# Exploring a minibinder's interface with CinA

The target is the bacterial damage-inducible protein CinA.

Target sequence: MIDLIQEIGDNLKSQNMMISTAESLTGGLLSSKFCEIPGSSEWFAGGMICYKNEIKEMLGVEKSFIETNGVVNCKTAYALAKNIALKFNTEIGVSLTGIAGPSTDLKNTPIGTVHIGFYSEEDSECRKFCFSGTRNQIREKSVKEAINMILNKIK

Starting binder sequence: GAEADSEELRELREALKDKAFRQQISDLFFDLLASDDVKEKEVELPSSGRYSVRFRAFRNADGDEEAQAYLVRKATGAEVLVQRFIIR

Computed backbone of the complex, before any changes:
Amino acid sequence: MIDLIQEIGDNLKSQNMMISTAESLTGGLLSSKFCEIPGSSEWFAGGMICYKNEIKEMLGVEKSFIETNGVVNCKTAYALAKNIALKFNTEIGVSLTGIAGPSTDLKNTPIGTVHIGFYSEEDSECRKFCFSGTRNQIREKSVKEAINMILNKIK
Amino acid sequence: GAEADSEELRELREALKDKAFRQQISDLFFDLLASDDVKEKEVELPSSGRYSVRFRAFRNADGDEEAQAYLVRKATGAEVLVQRFIIR
Repeated sequence: MIDLIQEIGDNLKSQNMMISTAESLTGGLLSSKFCEIPGSSEWFAGGMICYKNEIKEMLGVEKSFIETNGVVNCKTAYALAKNIALKFNTEIGVSLTGIAGPSTDLKNTPIGTVHIGFYSEEDSECRKFCFSGTRNQIREKSVKEAINMILNKIK
Repeated sequence: GAEADSEELRELREALKDKAFRQQISDLFFDLLASDDVKEKEVELPSSGRYSVRFRAFRNADGDEEAQAYLVRKATGAEVLVQRFIIR
């Protein structure tokens, strides 16, 4: 995993691009992995832990949308990724929202459902995953897939 | 003519270098994405009477849901792609 994160950093630096993160279920784990790389401030600007719905509202996910649709969906993932990029003035934003368990949301979303959003000025994507495992295994798998998704989009 | 079309495309791309302008387009794009019933729509930009944003949503060749936003020169209909969003 460290090798993939180093490759992300090398690619971003060569393209003069920065990345920022909006993390819900992962609680900052992706950002922490970026920070393990010496010199990561050259390509990682920072992020927000948008754990409660009110913080997602601060990142531009409308309260009425949340009430109707919840926060575990691709439109939320897109909004979080877009707005963190704009807020932190980065070319790329990445978001993670999902259900790590053992409890789920009011819509009874299956535990392990995770949406990962990628935003750039020209191209954006959301991917839905259904992971198995414990709460922390789901969080770790989410970070791994976010790293894979980022690398695939920027190479 | 083709030269006029090329000049309009260059105008549109030059306008997109403005970060605040791109942010307006991104905000409109999200609003349209949040509407599940919209497949195509054109919306005027609040800050300019010259341009509009054209939204298209469809299932692409790979079978994925895709949405696109274009910046449009209203007088001629010339357009450039600004943002693509794919759900996989």

All structures and outcomes here are computed rather than measured, with each effect judged by comparing predicted interfaces.

## 1. S26D and I86W

What does S26->D + I86->W do to the starting binder, our initial working design?

Prediction: The variant is disfavored by the calculation. In the binder, S26 on helix 2 rests against target K82, while I86 on strand 4 forms backbone hydrogen bonds with target S124 and C126. The variant cannot be placed reliably, so its new contacts are unknown.

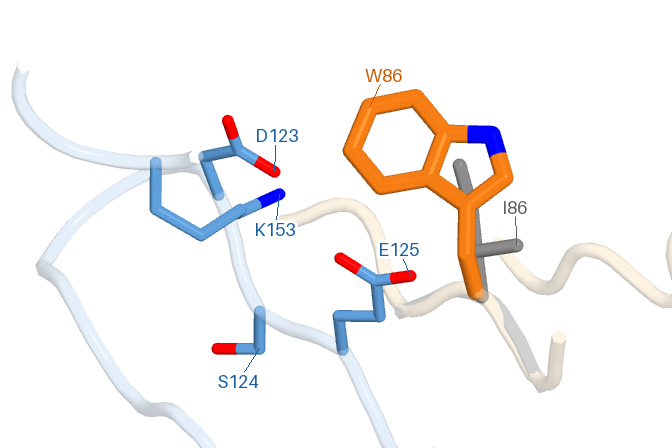
I86->W near target D123, S124, E125 and K153, with the old side chain gray, the new one orange and target residues blue. Each close-up shows one of several predicted models, with close polar atoms joined by dashes; some don't hold up in repeat predictions, and the text doesn't count them.

## 2. F85T and I86E

How does strand 4 respond to F85->T + I86->E?

Prediction: The calculation disfavors this pair. Binder F85 lies against target C74, Y78 and S124 through C126, whereas the smaller threonine engages only C126. Binder E86 loses the backbone pairing, and the pose shifts. Polar replacements may suit this stretch poorly.

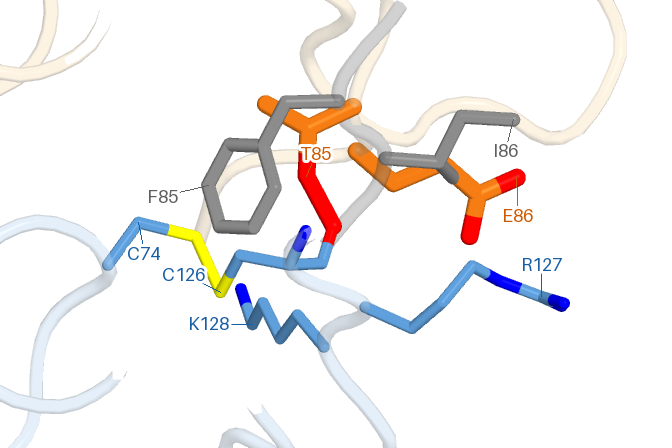
F85->T + I86->E near target C74, C126, R127 and K128, with the old binder overlaid on the new pose.

## 3. F30K and I87K

What follows from introducing lysines with F30->K + I87->K?

Prediction: This variant is strongly disfavored. Binder F30 in helix 2 originally covers target K75, Y78 and A79, and binder I87 touches target C74. No dependable pose emerges afterward. Lost nonpolar packing and added positive charge near target lysines are both plausible causes.

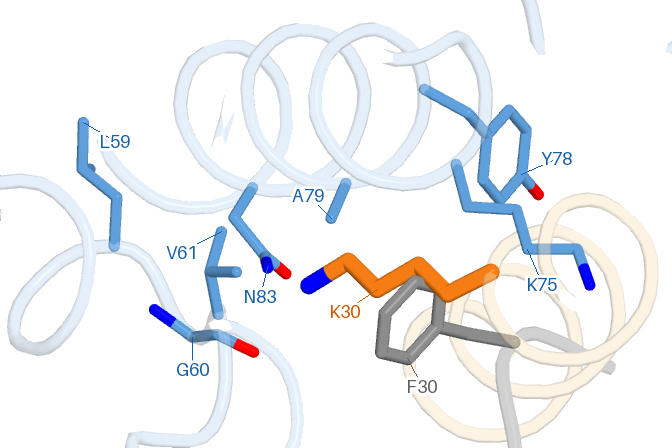
F30->K, overlaid on the earlier pose, near target K75, Y78 and A79.

## 4. Q83L and R84F

How does a more hydrophobic strand, Q83->L + R84->F, fare?

Prediction: The calculation disfavors it by a wide margin. Binder Q83 hydrogen-bonds to target S120, E121 and S124, and binder R84 forms a salt bridge with target D123. The replacement side chains can do neither, which may explain why the variant has no reliable placement.

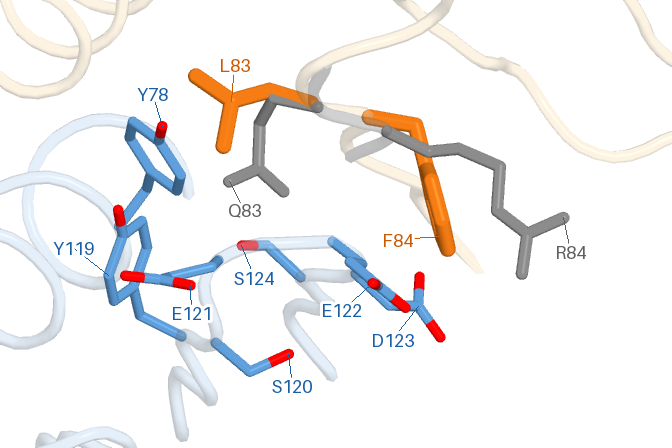
Q83->L + R84->F, overlaid on the earlier pose, near target Y78 and Y119 through S124.

## 5. R84H and I86W

What happens with the ring-bearing side chains of R84->H + I86->W?

Prediction: The combination is heavily disfavored. Both original residues pair with the target's backbone, but the variant's position is uncertain. Histidine, shorter than arginine and mostly neutral, is probably a poorer partner for target D123, although tryptophan may also contribute.

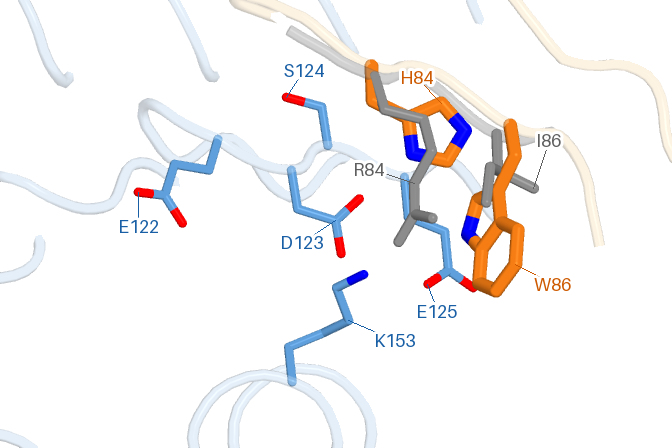
R84->H + I86->W, overlaid on the earlier pose, near target E122 through E125 and K153.

## 6. L33E and F85I

Where does L33->E + F85->I leave the design?

Prediction: It is disfavored by the calculation. Binder L33 in helix 2 touches target Y78 and makes a backbone hydrogen bond to target K75, while glutamate finds no lasting contact. Binder I85 retains target Y78, S124 and E125 but misses C74 and C126. Either loss could matter.

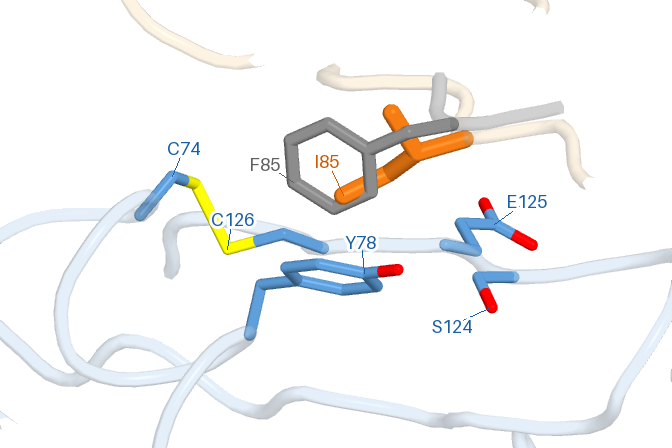
F85->I beside target C74, Y78 and S124 through C126.

## 7. S26I and R88E

What is the effect of S26->I + R88->E?

Prediction: The calculation strongly disfavors the pair. Binder S26 sits against target K82, and the terminal R88 lies along target E125 and R127, forming a salt bridge with E125. Reversing that charge could cause repulsion, but the variant gives no trustworthy pose to check.

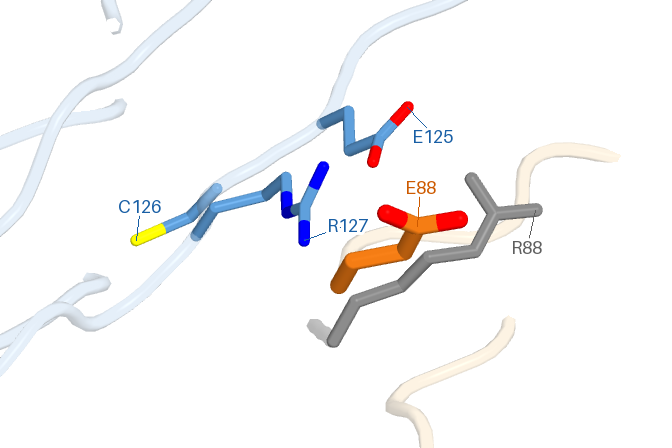
R88->E, overlaid on the earlier pose, near target E125, C126 and R127.

## 8. D27I and F29Y

How does helix 2 respond to D27->I + F29->Y?

Prediction: These substitutions are disfavored. Isoleucine cannot reproduce binder D27's salt bridge with target K82, and tyrosine adds a hydroxyl to a ring that meets target Y78. The new arrangement is too uncertain to describe.

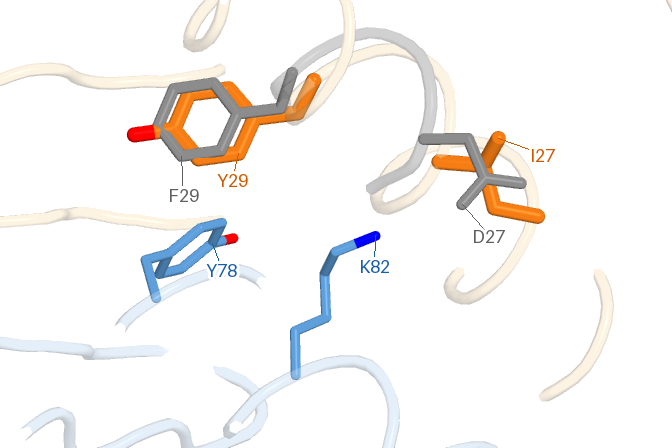
D27->I + F29->Y beside target Y78 and K82.

## 9. F30D and A34F

What does F30->D + A34->F do in helix 2 and the following loop?

Prediction: The variant is strongly favored by the calculation and becomes the working design. Binder D30 trades phenylalanine's nonpolar surface for a hydrogen bond to target Y78 and a salt bridge with target K82, which also gains a hydrogen bond from binder S26. Where binder A34 touched target F65, F34 now lies against C74, K75 and Y78.

The new ring seems to take over the packing while aspartate satisfies nearby polar groups. Together they apparently outweigh several losses, including binder D27's salt bridge, but neither substitution can be credited alone.

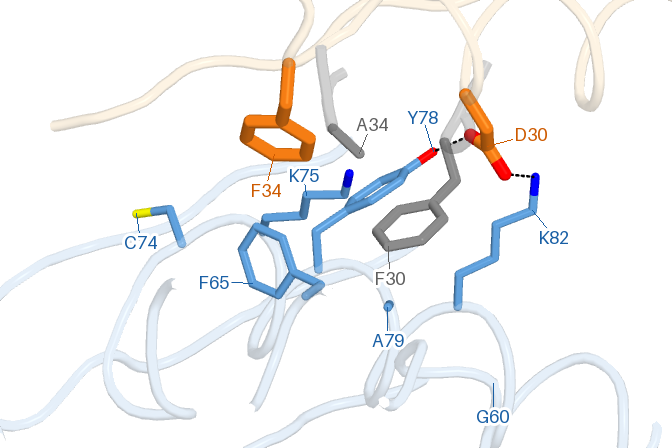
F30->D + A34->F among target F65, C74, K75, Y78 and K82.

## 10. I25V and I86N

How does I25->V + I86->N compare with this working design?

Prediction: The calculation disfavors it. Binder position 25 in helix 2 has no persistent target contact either way, and N86 preserves the backbone pairing. Binder F34 loses touch with target Y78, a change the local contacts do not explain.

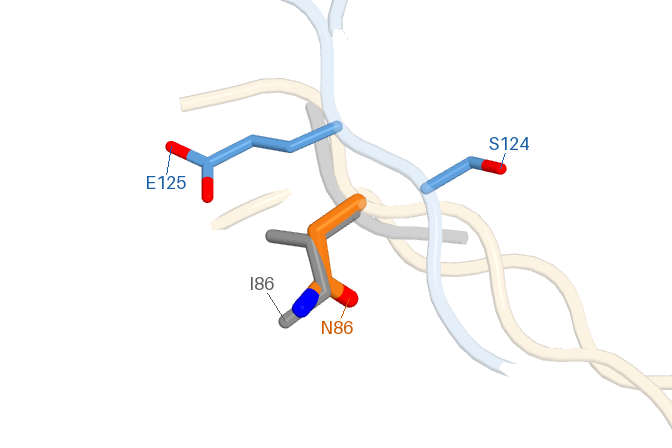
I86->N beside target S124 and E125.

## 11. K19T and F85I

What comes of K19->T + F85->I?

Prediction: This pair is disfavored. Binder K19 in helix 2 only grazes target N89, and threonine makes no stable contact. Binder I85 gives up target C126, while binder F34 loses target Y78 and binder R84 its backbone bond to target E122. Isoleucine may fill the site less fully than phenylalanine.

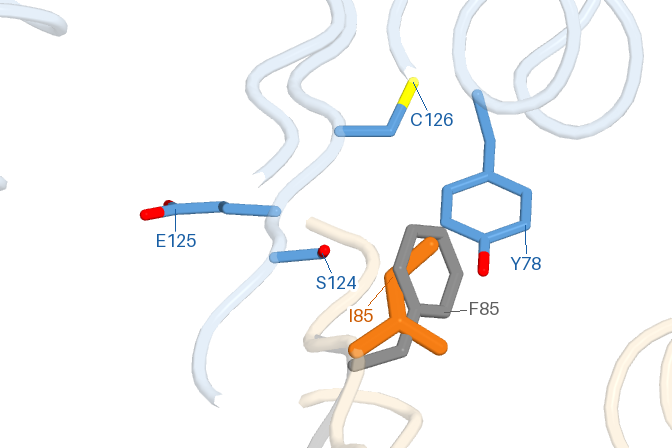
F85->I beside target Y78, S124, E125 and C126.

## 12. V82L and R88K

Does the chemically conservative V82->L + R88->K make a difference?

Prediction: It is strongly disfavored by the calculation. Binder position 82 on strand 4 merely brushes target E121 and E122 in both designs. Binder K88 stays positive but loses the salt bridge to target E125, packing against R127 and the backbone bond to K128. Binder F34 also leaves target Y78. Arginine's reach and flat charged tip may matter, though leucine's effect is not separated.

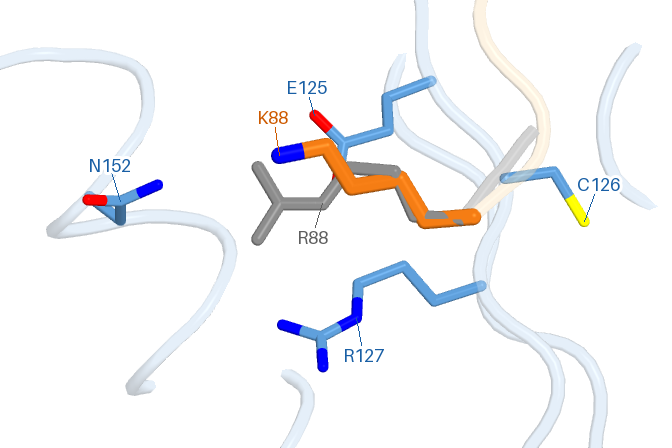
R88->K near target E125, C126, R127 and N152.

## 13. F21V and I86V

What happens with the smaller side chains of F21->V + I86->V?

Prediction: The calculation favors this variant, which becomes the working design. Binder position 21 in helix 2 has no consistent target contact before or after, and V86 keeps the backbone bonds to target S124 and C126. Binder R22 loses packing against target E121 but retains their salt bridge. Valine generally suits strands, yet the contacts do not explain the gain.

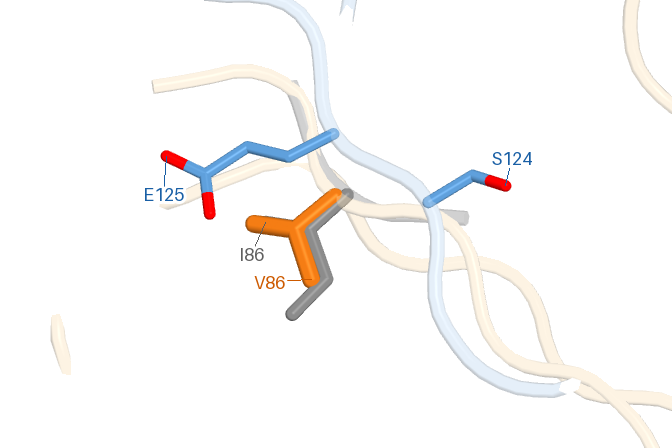
I86->V beside target S124 and E125.

## 14. R84I and F85L

How does the aliphatic pair R84->I + F85->L fare?

Prediction: The variant is disfavored. Binder I84 loses the salt bridge to target D123 and the backbone bond to E122, while binder L85 misses target C126. Binder F34 also parts from target C74 and Y78. Added helix contacts and removal of a positive charge near target K153 apparently do not compensate.

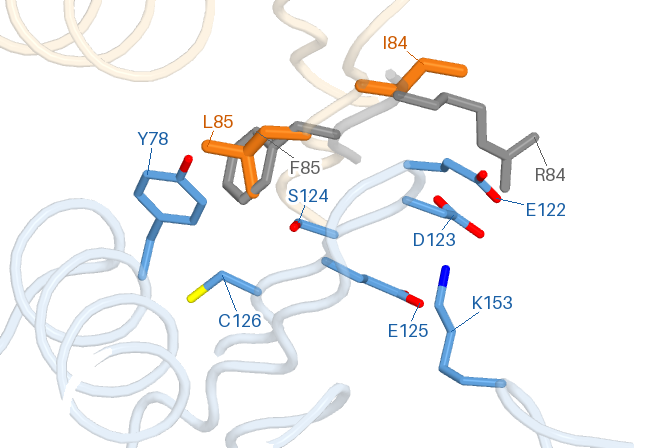
R84->I + F85->L near target Y78, E122 through C126 and K153.

## 15. R22K and V82I

What does R22->K + V82->I change?

Prediction: The calculation disfavors the combination. In helix 2, binder K22 keeps arginine's salt bridge with target E121, and binder I82, like valine, only skims target E121 and E122. These contacts offer no explanation.

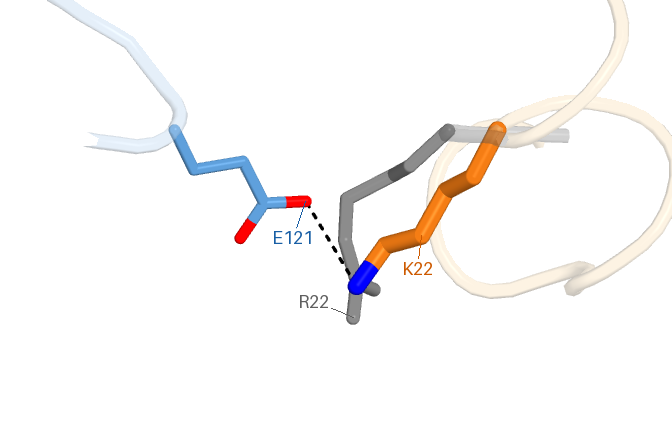
R22->K beside target E121.

## What this target wants from a binder

The best design carries F21->V + F30->D + A34->F + I86->V. It is strongly favored over the start, and its interface is predicted with confidence.

Final binder sequence: GAEADSEELRELREALKDKAVRQQISDLFDDLLFSDDVKEKEVELPSSGRYSVRFRAFRNADGDEEAQAYLVRKATGAEVLVQRFVIR

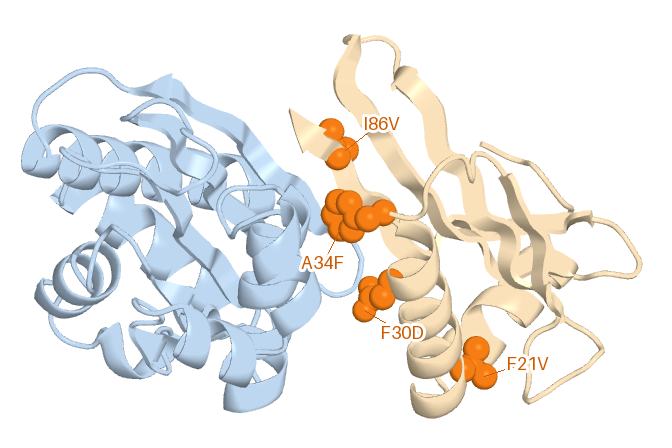
The final complex, with the target pale blue, the binder pale orange and side chains that differ from the start shown as orange spheres.

Because substitutions come in pairs, preferences at individual positions are inferences. Along helix 2 and its loop, the predictions favor polar S26 and acidic D30 facing target K82, nonpolar L33 and aromatic F34 around target Y78, and R22 opposite target E121.

Along strand 4, they favor backbone pairing with the target stretch from E122 to K128. Binder R84 and R88 supply arginines for target D123 and E125, F85 spreads an aromatic ring between target Y78 and C126, and I87 adds nonpolar contact with target C74. Binder position 86 appears to suit a compact, branched, nonpolar residue such as valine.

The predictions argue against variants that replace those arginines, even with lysine, shrink F85, add charge at binder positions 33 or 87, or place lysine at 30 or a bulky or polar residue at 86.